A three-helix minibinder against an NHLP leader peptide family protein

A tryptophan on one of the target's helices lies among aliphatic side chains, forming an oily patch with polar loops nearby. The target is an NHLP leader peptide family RiPP from Chlamydiia, possibly just one domain of it, and the binder has 82 residues.

Target sequence: MEDPTKTIKIWTHLVRKIWDDPSLKDQIQANPHKFFKENGLNIPESQVIEIHENSSKTLHLVIPEKPNKELTDEVLFHIVAGIK

Starting binder: SSLRVRILRATAQRYLREAQEVKDPYVRRVILGALQEVSNKIAIIEREGLAEDSRKYKDLIRAMETKLTAVRIILIEYRASQ

Computed backbone of the complex, before any changes:
């Protein structure tokens, strides 16, 4: 894996670009893998990608996977305990 | 807390569990830093009692959604490289 901070920077930048130029929404919807690859994100073709944008009329909610095991993490716990 | 915040918190919790399985310590640290930023924003929303129609609430929600999607992409890219 390359530098994961690059992934954060690229995705944050792409979101801002799409906000500024809505025509990019058609491009990402038509072929998300191609769009991401051209912008430096390497998502395997086997990964299904669905792009959904919230608007004043539509709120997309993602229901998280049901937990099937407890968190067991001294190191992770100390950094992000407020999320638990 | 609002339904939207509860769902974002649950998403962060899922990614925290997935981060436990990331063996590369630098990749894991980057993910944890991003999740800490999400936790901090949830705390702001709750501590200040931000109304869901306020600009600050909306800005914080958008930042959390953007960051969590980036974390998801990192996890996908990492697993593909293993």
């Amino acid at each position: 894996m390359e530098d994961p901070t690059k992934t954060i920077k690229i995705w944050t930048h792409l979101v801002r670009k799409i906000w500024d130029d809505p025509s990019l929404k058609d491009q990402i919807q038509a072929n998300p893998h191609k769009f991401f690859k051209e912008n430096g994100l390497n998502i395997p073709e086997s990964q299904v990608i669905e792009i959904h944008e919230n608007s004043s009329k539509t709120l997309h909610l993602v229901i998280p996977e049901k937990p099937n095991k407890e968190l067991t993490d001294e190191v992770l716990f100390h950094i992000v305990a407020g999320i638990k | 807390s609002s339904l939207r915040v509860r769902i974002l918190r649950a998403t962060a919790q899922r990614y925290l569990r997935e981060a436990q399985e990331v063996k590369d310590p630098y990749v894991r640290r980057v993910i944890l830093g991003a999740l800490q930023e999400v936790s901090n924003k949830i705390a702001i929303i709750e501590r200040e009692g931000l109304a869901e129609d306020s600009r600050k609430y909306k800005d914080l929600i958008r930042a959390m959604e953007t960051k969590l999607t980036a974390v998801r992409i990192i996890l996908i890219e990492y697993r593909a490289s293993q």

Every structure here is computed rather than measured, as is every verdict on whether binding rises, falls or holds. Each design is made from the current lead and compared with it.

1. For binding to the target, Q13E/Q20N/T66I is predicted to be inconsequential. On binder helix 3, isoleucine keeps the threonine's contacts with target T12 and V15 and its backbone hydrogen bond to the tryptophan, W11. On helix 1, N20 gives up target D73 and L76, apparently at little net cost. The starting binder remains the lead.

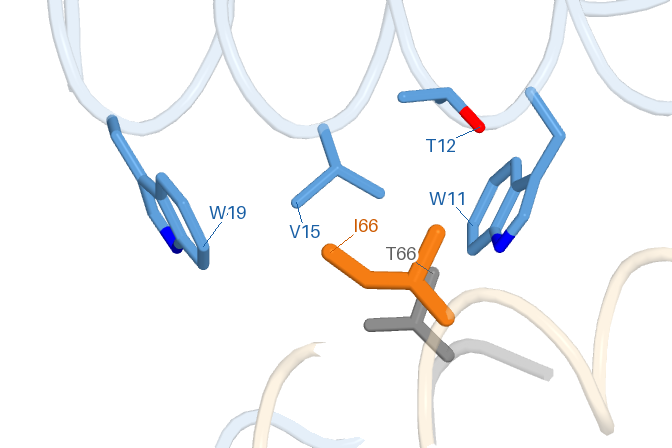
T66I beside target W11, T12, V15 and W19, with the old side chain gray, the new one orange and target residues blue. Here and below, any dashes link polar atoms that lie close in one sampled model; the text goes by what most predictions agree on, which may be fewer bonds.

2. As far as predicted binding goes, A10K/E77D is beneficial. On helix 1, an alanine that only grazed target P64 becomes a lysine forming a salt bridge with target D73. On helix 3, the shorter acid at 77 trades hydrogen bonds to target T7 and the N42 backbone for bonds to N42 and the E2 backbone. Either substitution could explain the gain, and both enter the new lead.

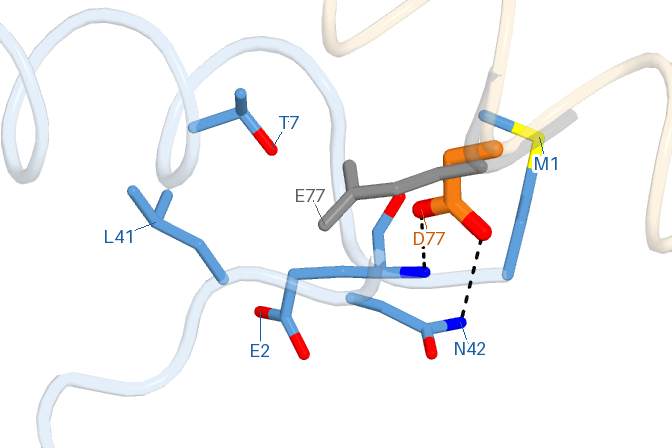
E77D with target M1, E2, T7, L41 and N42.

3. Carrying K10A/Y26S/I73E, the modelled complex appears far less stable than the current lead's, and no reliable binding arrangement emerges. The substitutions remove the salt bridge to target D73 and the helix 2 tyrosine that hydrogen-bonds to target D3 and T5. They also put a charge where binder I73 meets target T7, W11 and I43, which is probably costly in such nonpolar surroundings.

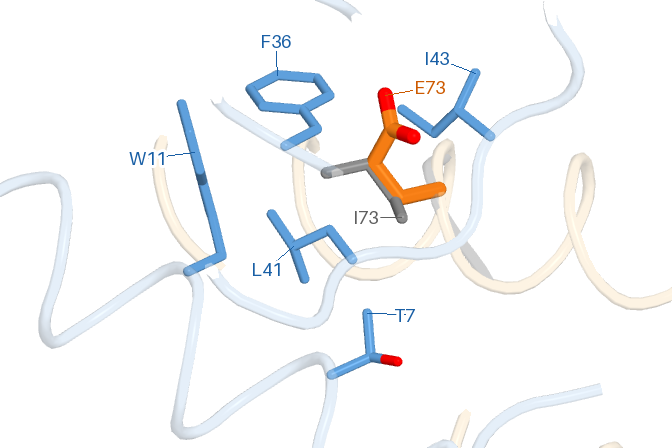
I73E, overlaid on the lead's pose, with target T7, W11, F36, L41 and I43.

4. On this prediction, R17L/Q36F/S39T would make binding much weaker, leaving the binder's placement uncertain. In the lead, binder R17 touches target P67 and L76 and pairs with D73, a charge interaction leucine cannot make. On helix 2, larger side chains replace Q36, next to target K84, and S39, near target F77. Crowding is possible, but no single cause is isolated.

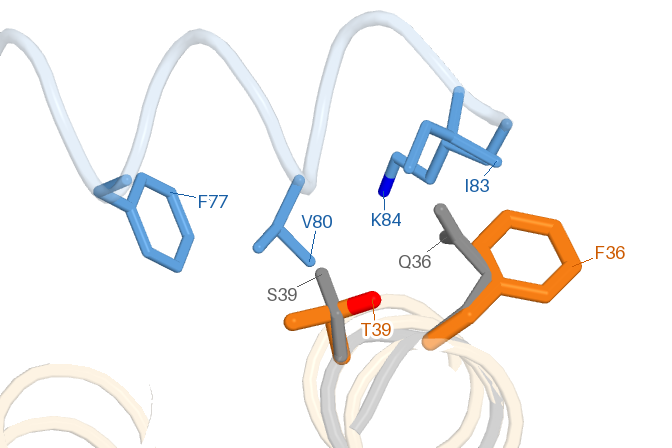
Q36F and S39T, overlaid on the lead's pose, with target F77, V80, I83 and K84.

5. Variant Q13P/S39D is predicted to lower affinity. Neither new residue keeps its predecessor's contact with target F77, the binder shifts, and its R14 loses a salt bridge to target E65. Proline lacks a backbone amide hydrogen and may distort helix 1, although the added charge at 39 could also contribute.

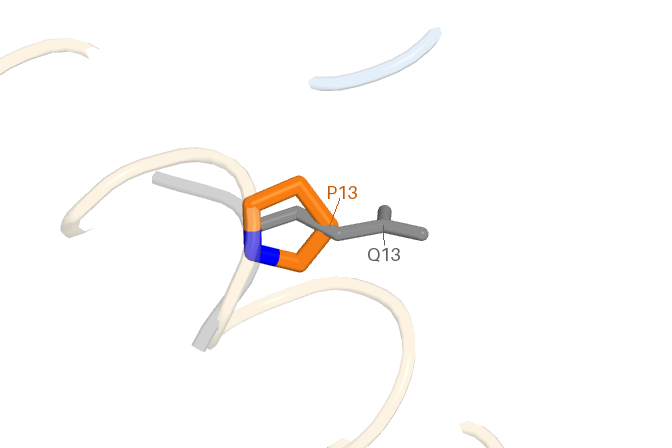
Q13P, with the old binder overlaid on the new pose and no target residue near enough to draw.

6. Following N40Q/I73H, the binder is expected to hold the target far less tightly, and it finds no dependable pose. Binder N40 has no lasting target contact, whereas binder I73 rests against target T7, W11 and I43. The likelier cause is therefore histidine, a flat, polar ring replacing a branched hydrocarbon.

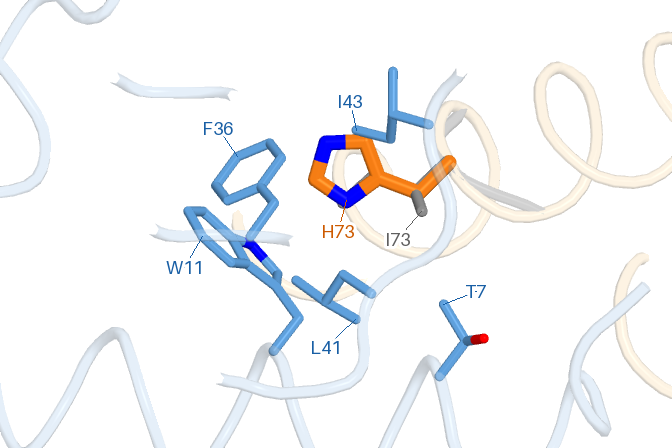
I73H, overlaid on the lead's pose, with target T7, W11, F36, L41 and I43.

7. For binding to the target, L16M/T66V is computed to be harmful. On helix 1, methionine keeps the leucine's contact with target V80 but loses L76. Valine, close to threonine in shape, retains target T12 and V15 and makes a backbone hydrogen bond to W11. The visible loss is at 16, though the two effects cannot be separated.

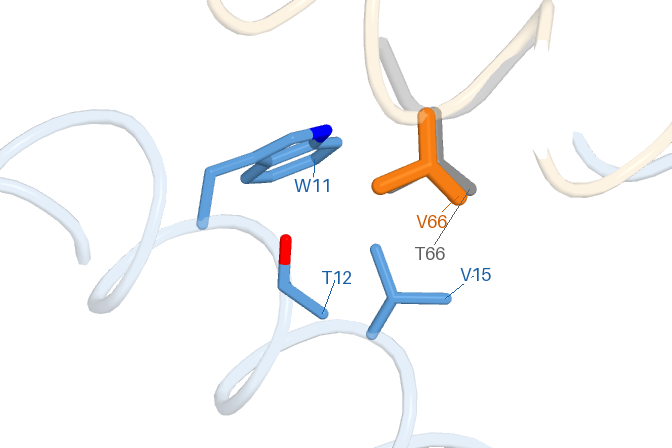
T66V with target W11, T12 and V15.

8. As far as predicted binding goes, R9Y/T66F is strongly detrimental. Both rings gain contacts: Y9 on helix 1 reaches target D73, and F66 adds target W19 to T12 and V15. Meanwhile binder A70 loses target W11, and binder V27 loses target P4. The added bulk may prevent neighbouring residues from seating closely.

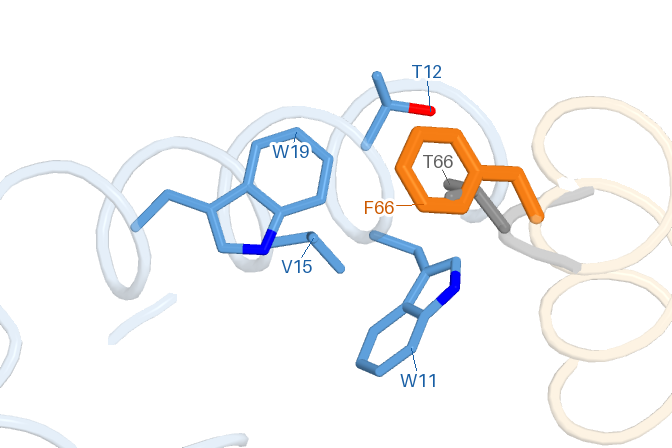
T66F with target W11, T12, V15 and W19.

9. Carrying Q13I/I73H, the modelled complex appears much less stable than the lead's, with no convincing arrangement of the chains. Binder Q13, which touches target F77, is lost along with the isoleucine beside target W11. Histidine at 73 gives this result with two different companion substitutions, strengthening the inference that the patch needs a nonpolar partner.

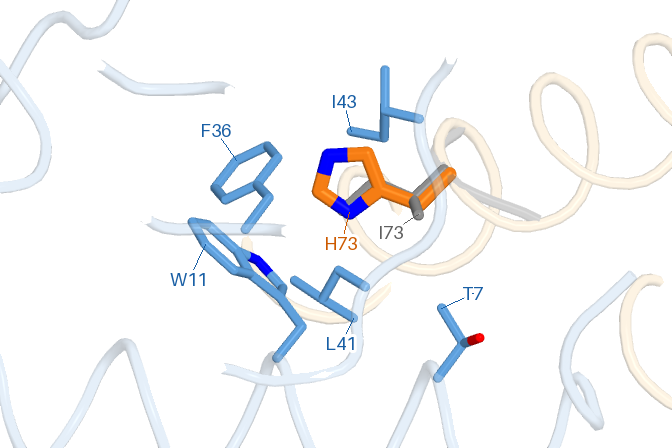
I73H, overlaid on the lead's pose, among target T7, W11, F36, L41 and I43.

10. On this prediction, K10I/V27W/D77Y would make binding weaker. Binder I10 touches target P64 but cannot form the salt bridge to D73. On helix 2, W27 adds target E2 to M1 and P4. Binder Y77 spreads across target E2, T7, N42 and I43, while its neighbours Y78 and A80 lose target M1 and P44. The new packing seems not to repay these losses.

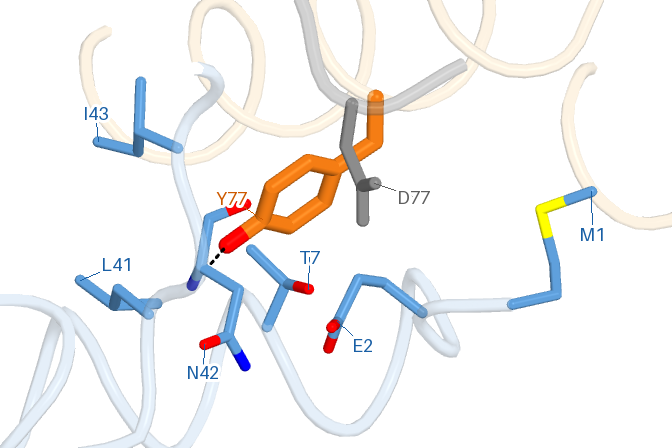
D77Y with target M1, E2, T7, L41, N42 and I43.

11. Variant R9N/K67E is classed by the prediction as affinity-lowering. Position 9 has no persistent target contact before or after, and K67 on helix 3 only brushed target I8. Binder T66 loses target V15, but the contacts explain little. Removing two positive charges and adding a negative one may matter beside the target's acidic residues.

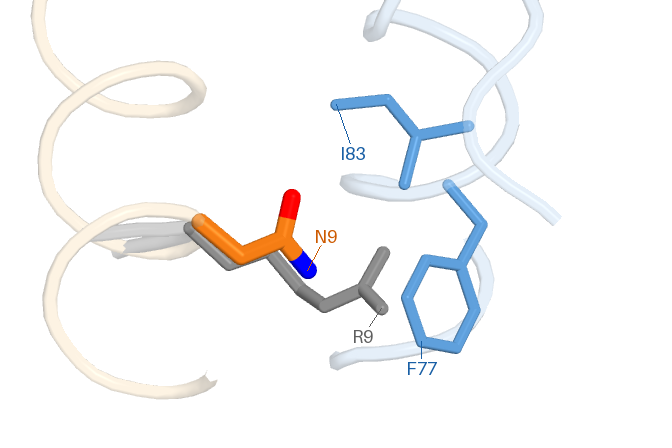
R9N with target F77 and I83.

12. Following I7T/R62Y, the binder is expected to bind much less tightly. T7 on helix 1 still meets target L61, and Y62 on helix 3 still meets target W19, so the contacts do not account for the drop. Threonine offers the leucine less nonpolar surface, and a rigid ring may fit poorly at 62, but both explanations are tentative.

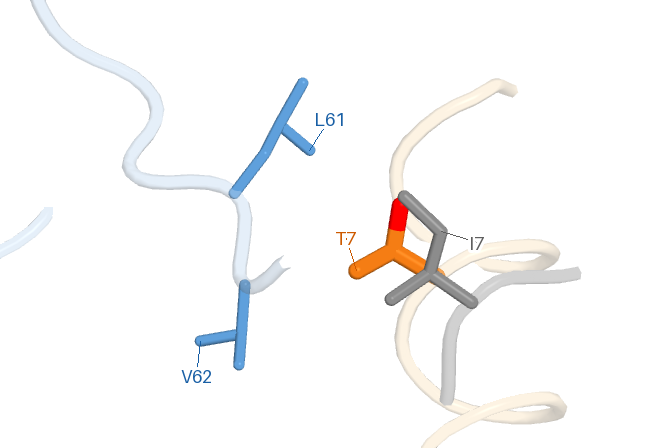
I7T with target L61 and V62.

13. For binding to the target, R14N/S39W makes no appreciable predicted difference. On helix 1, asparagine exchanges the arginine's salt bridge to target E65 and hydrogen bond to the K66 backbone for a bond to the E65 backbone. Binder W39 finds no lasting target partner. The salt bridge thus seems dispensable here, and the lead is unchanged.

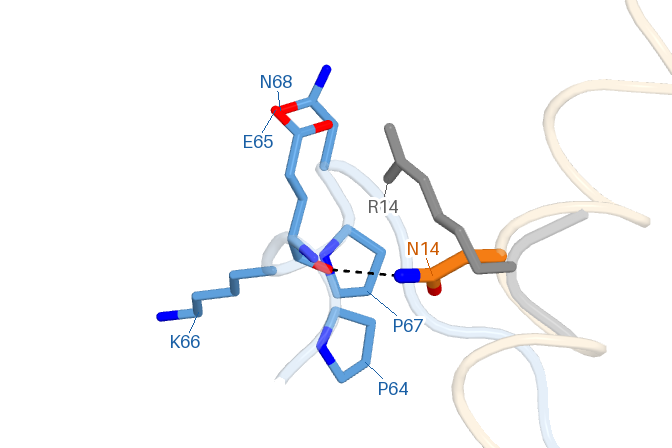
R14N with target P64, E65, K66, P67 and N68.

14. As far as modelled binding goes, K10R/T66L is detrimental. Arginine preserves the charge at 10 but not the salt bridge to target D73, and merely skims P64. Leucine at 66 keeps target V15 and forms a backbone hydrogen bond to W11, but loses T12. At either position, shape may matter as well as charge or hydrophobicity.

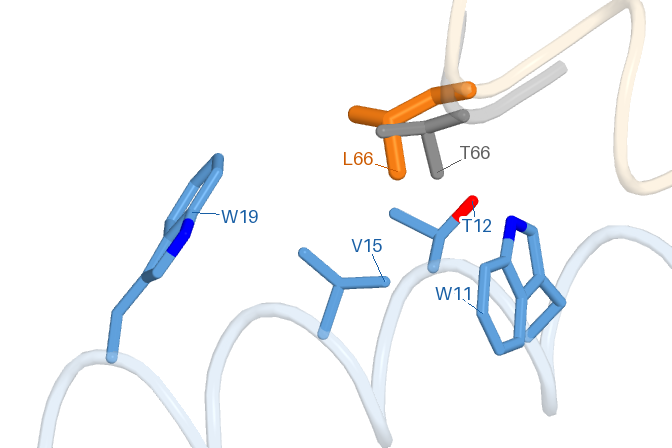
T66L with target W11, T12, V15 and W19.

15. Carrying K10Y/Q13W/D77T, the modelled complex appears far less stable than the lead's. Binder Y10 swaps the bridge to target D73 for packing against P64 and I79, and W13 loses target F77. Binder T77 keeps target M1 but neither of the aspartate's hydrogen bonds. The binder shifts, plausibly because polar anchors on two helices disappear together.

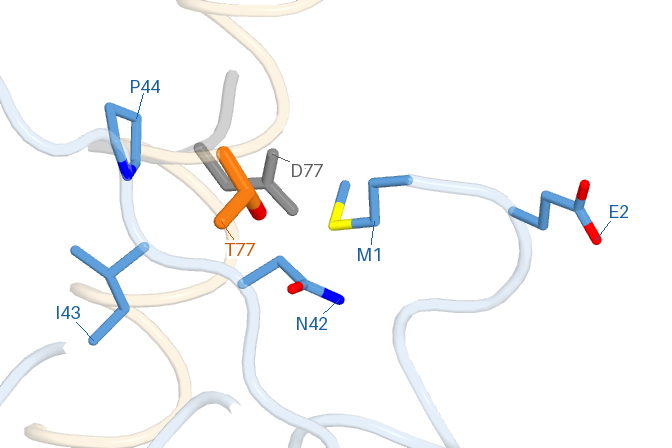
D77T with target M1, E2, N42, I43 and P44.

16. On this prediction, R17Y/Q36N/R62V would make binding stronger. Binder Y17 gives up target D73 and L76 but lies against P67 and N68, hydrogen-bonding to the latter. Unlike the leucine tried earlier, tyrosine offers this loop both a ring and a polar group. Binder N36 leaves target K84 and lightly touches V80 and A81, while compact V62 retains target W19. The credit cannot be divided, and all three substitutions are kept.

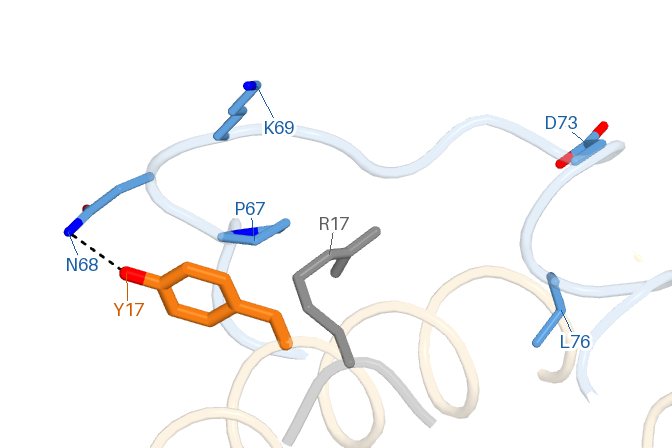
R17Y with target P67, N68, K69, D73 and L76.

Design 16 is the best overall and is predicted to bind far better than the start, through a confidently modelled interface. It carries A10K/R17Y/Q36N/R62V/E77D.

Final binder: SSLRVRILRKTAQRYLYEAQEVKDPYVRRVILGALNEVSNKIAIIEREGLAEDSRKYKDLIVAMETKLTAVRIILIDYRASQ

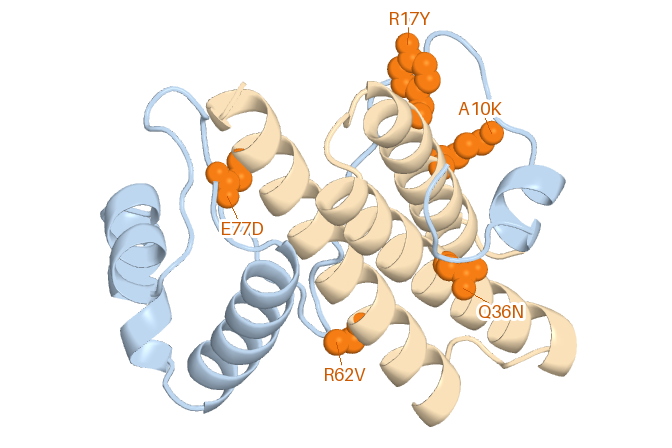
The final complex, with the target pale blue, the binder pale orange and side chains that differ from the start as orange spheres.

The predictions favor a nonpolar centre on binder helix 3, where T69, A70, I73 and I74 cover the patch around target W11. Isoleucine suits 73, and glutamate or histidine there is best avoided. Threonine serves at 66, where no more hydrophobic replacement comes with a gain. Valine is favored at 62 beside target W19. At the polar rim, the preferred design has D77 bonding to the target's E2 backbone and Y26 bonding to target D3 and T5.

On helix 1, the predictions favor aliphatic side chains at 7 and 16, facing target L61 and L76, and tyrosine at 17 against the target's P67–N68 loop. Lysine is preferred at 10, although in the final model target D73 hydrogen-bonds to binder Q13 and the lysine's salt bridge is absent. They argue against proline within this helix and against large rings added simply to gain contact. Because substitutions always come in groups, each of these preferences remains an inference.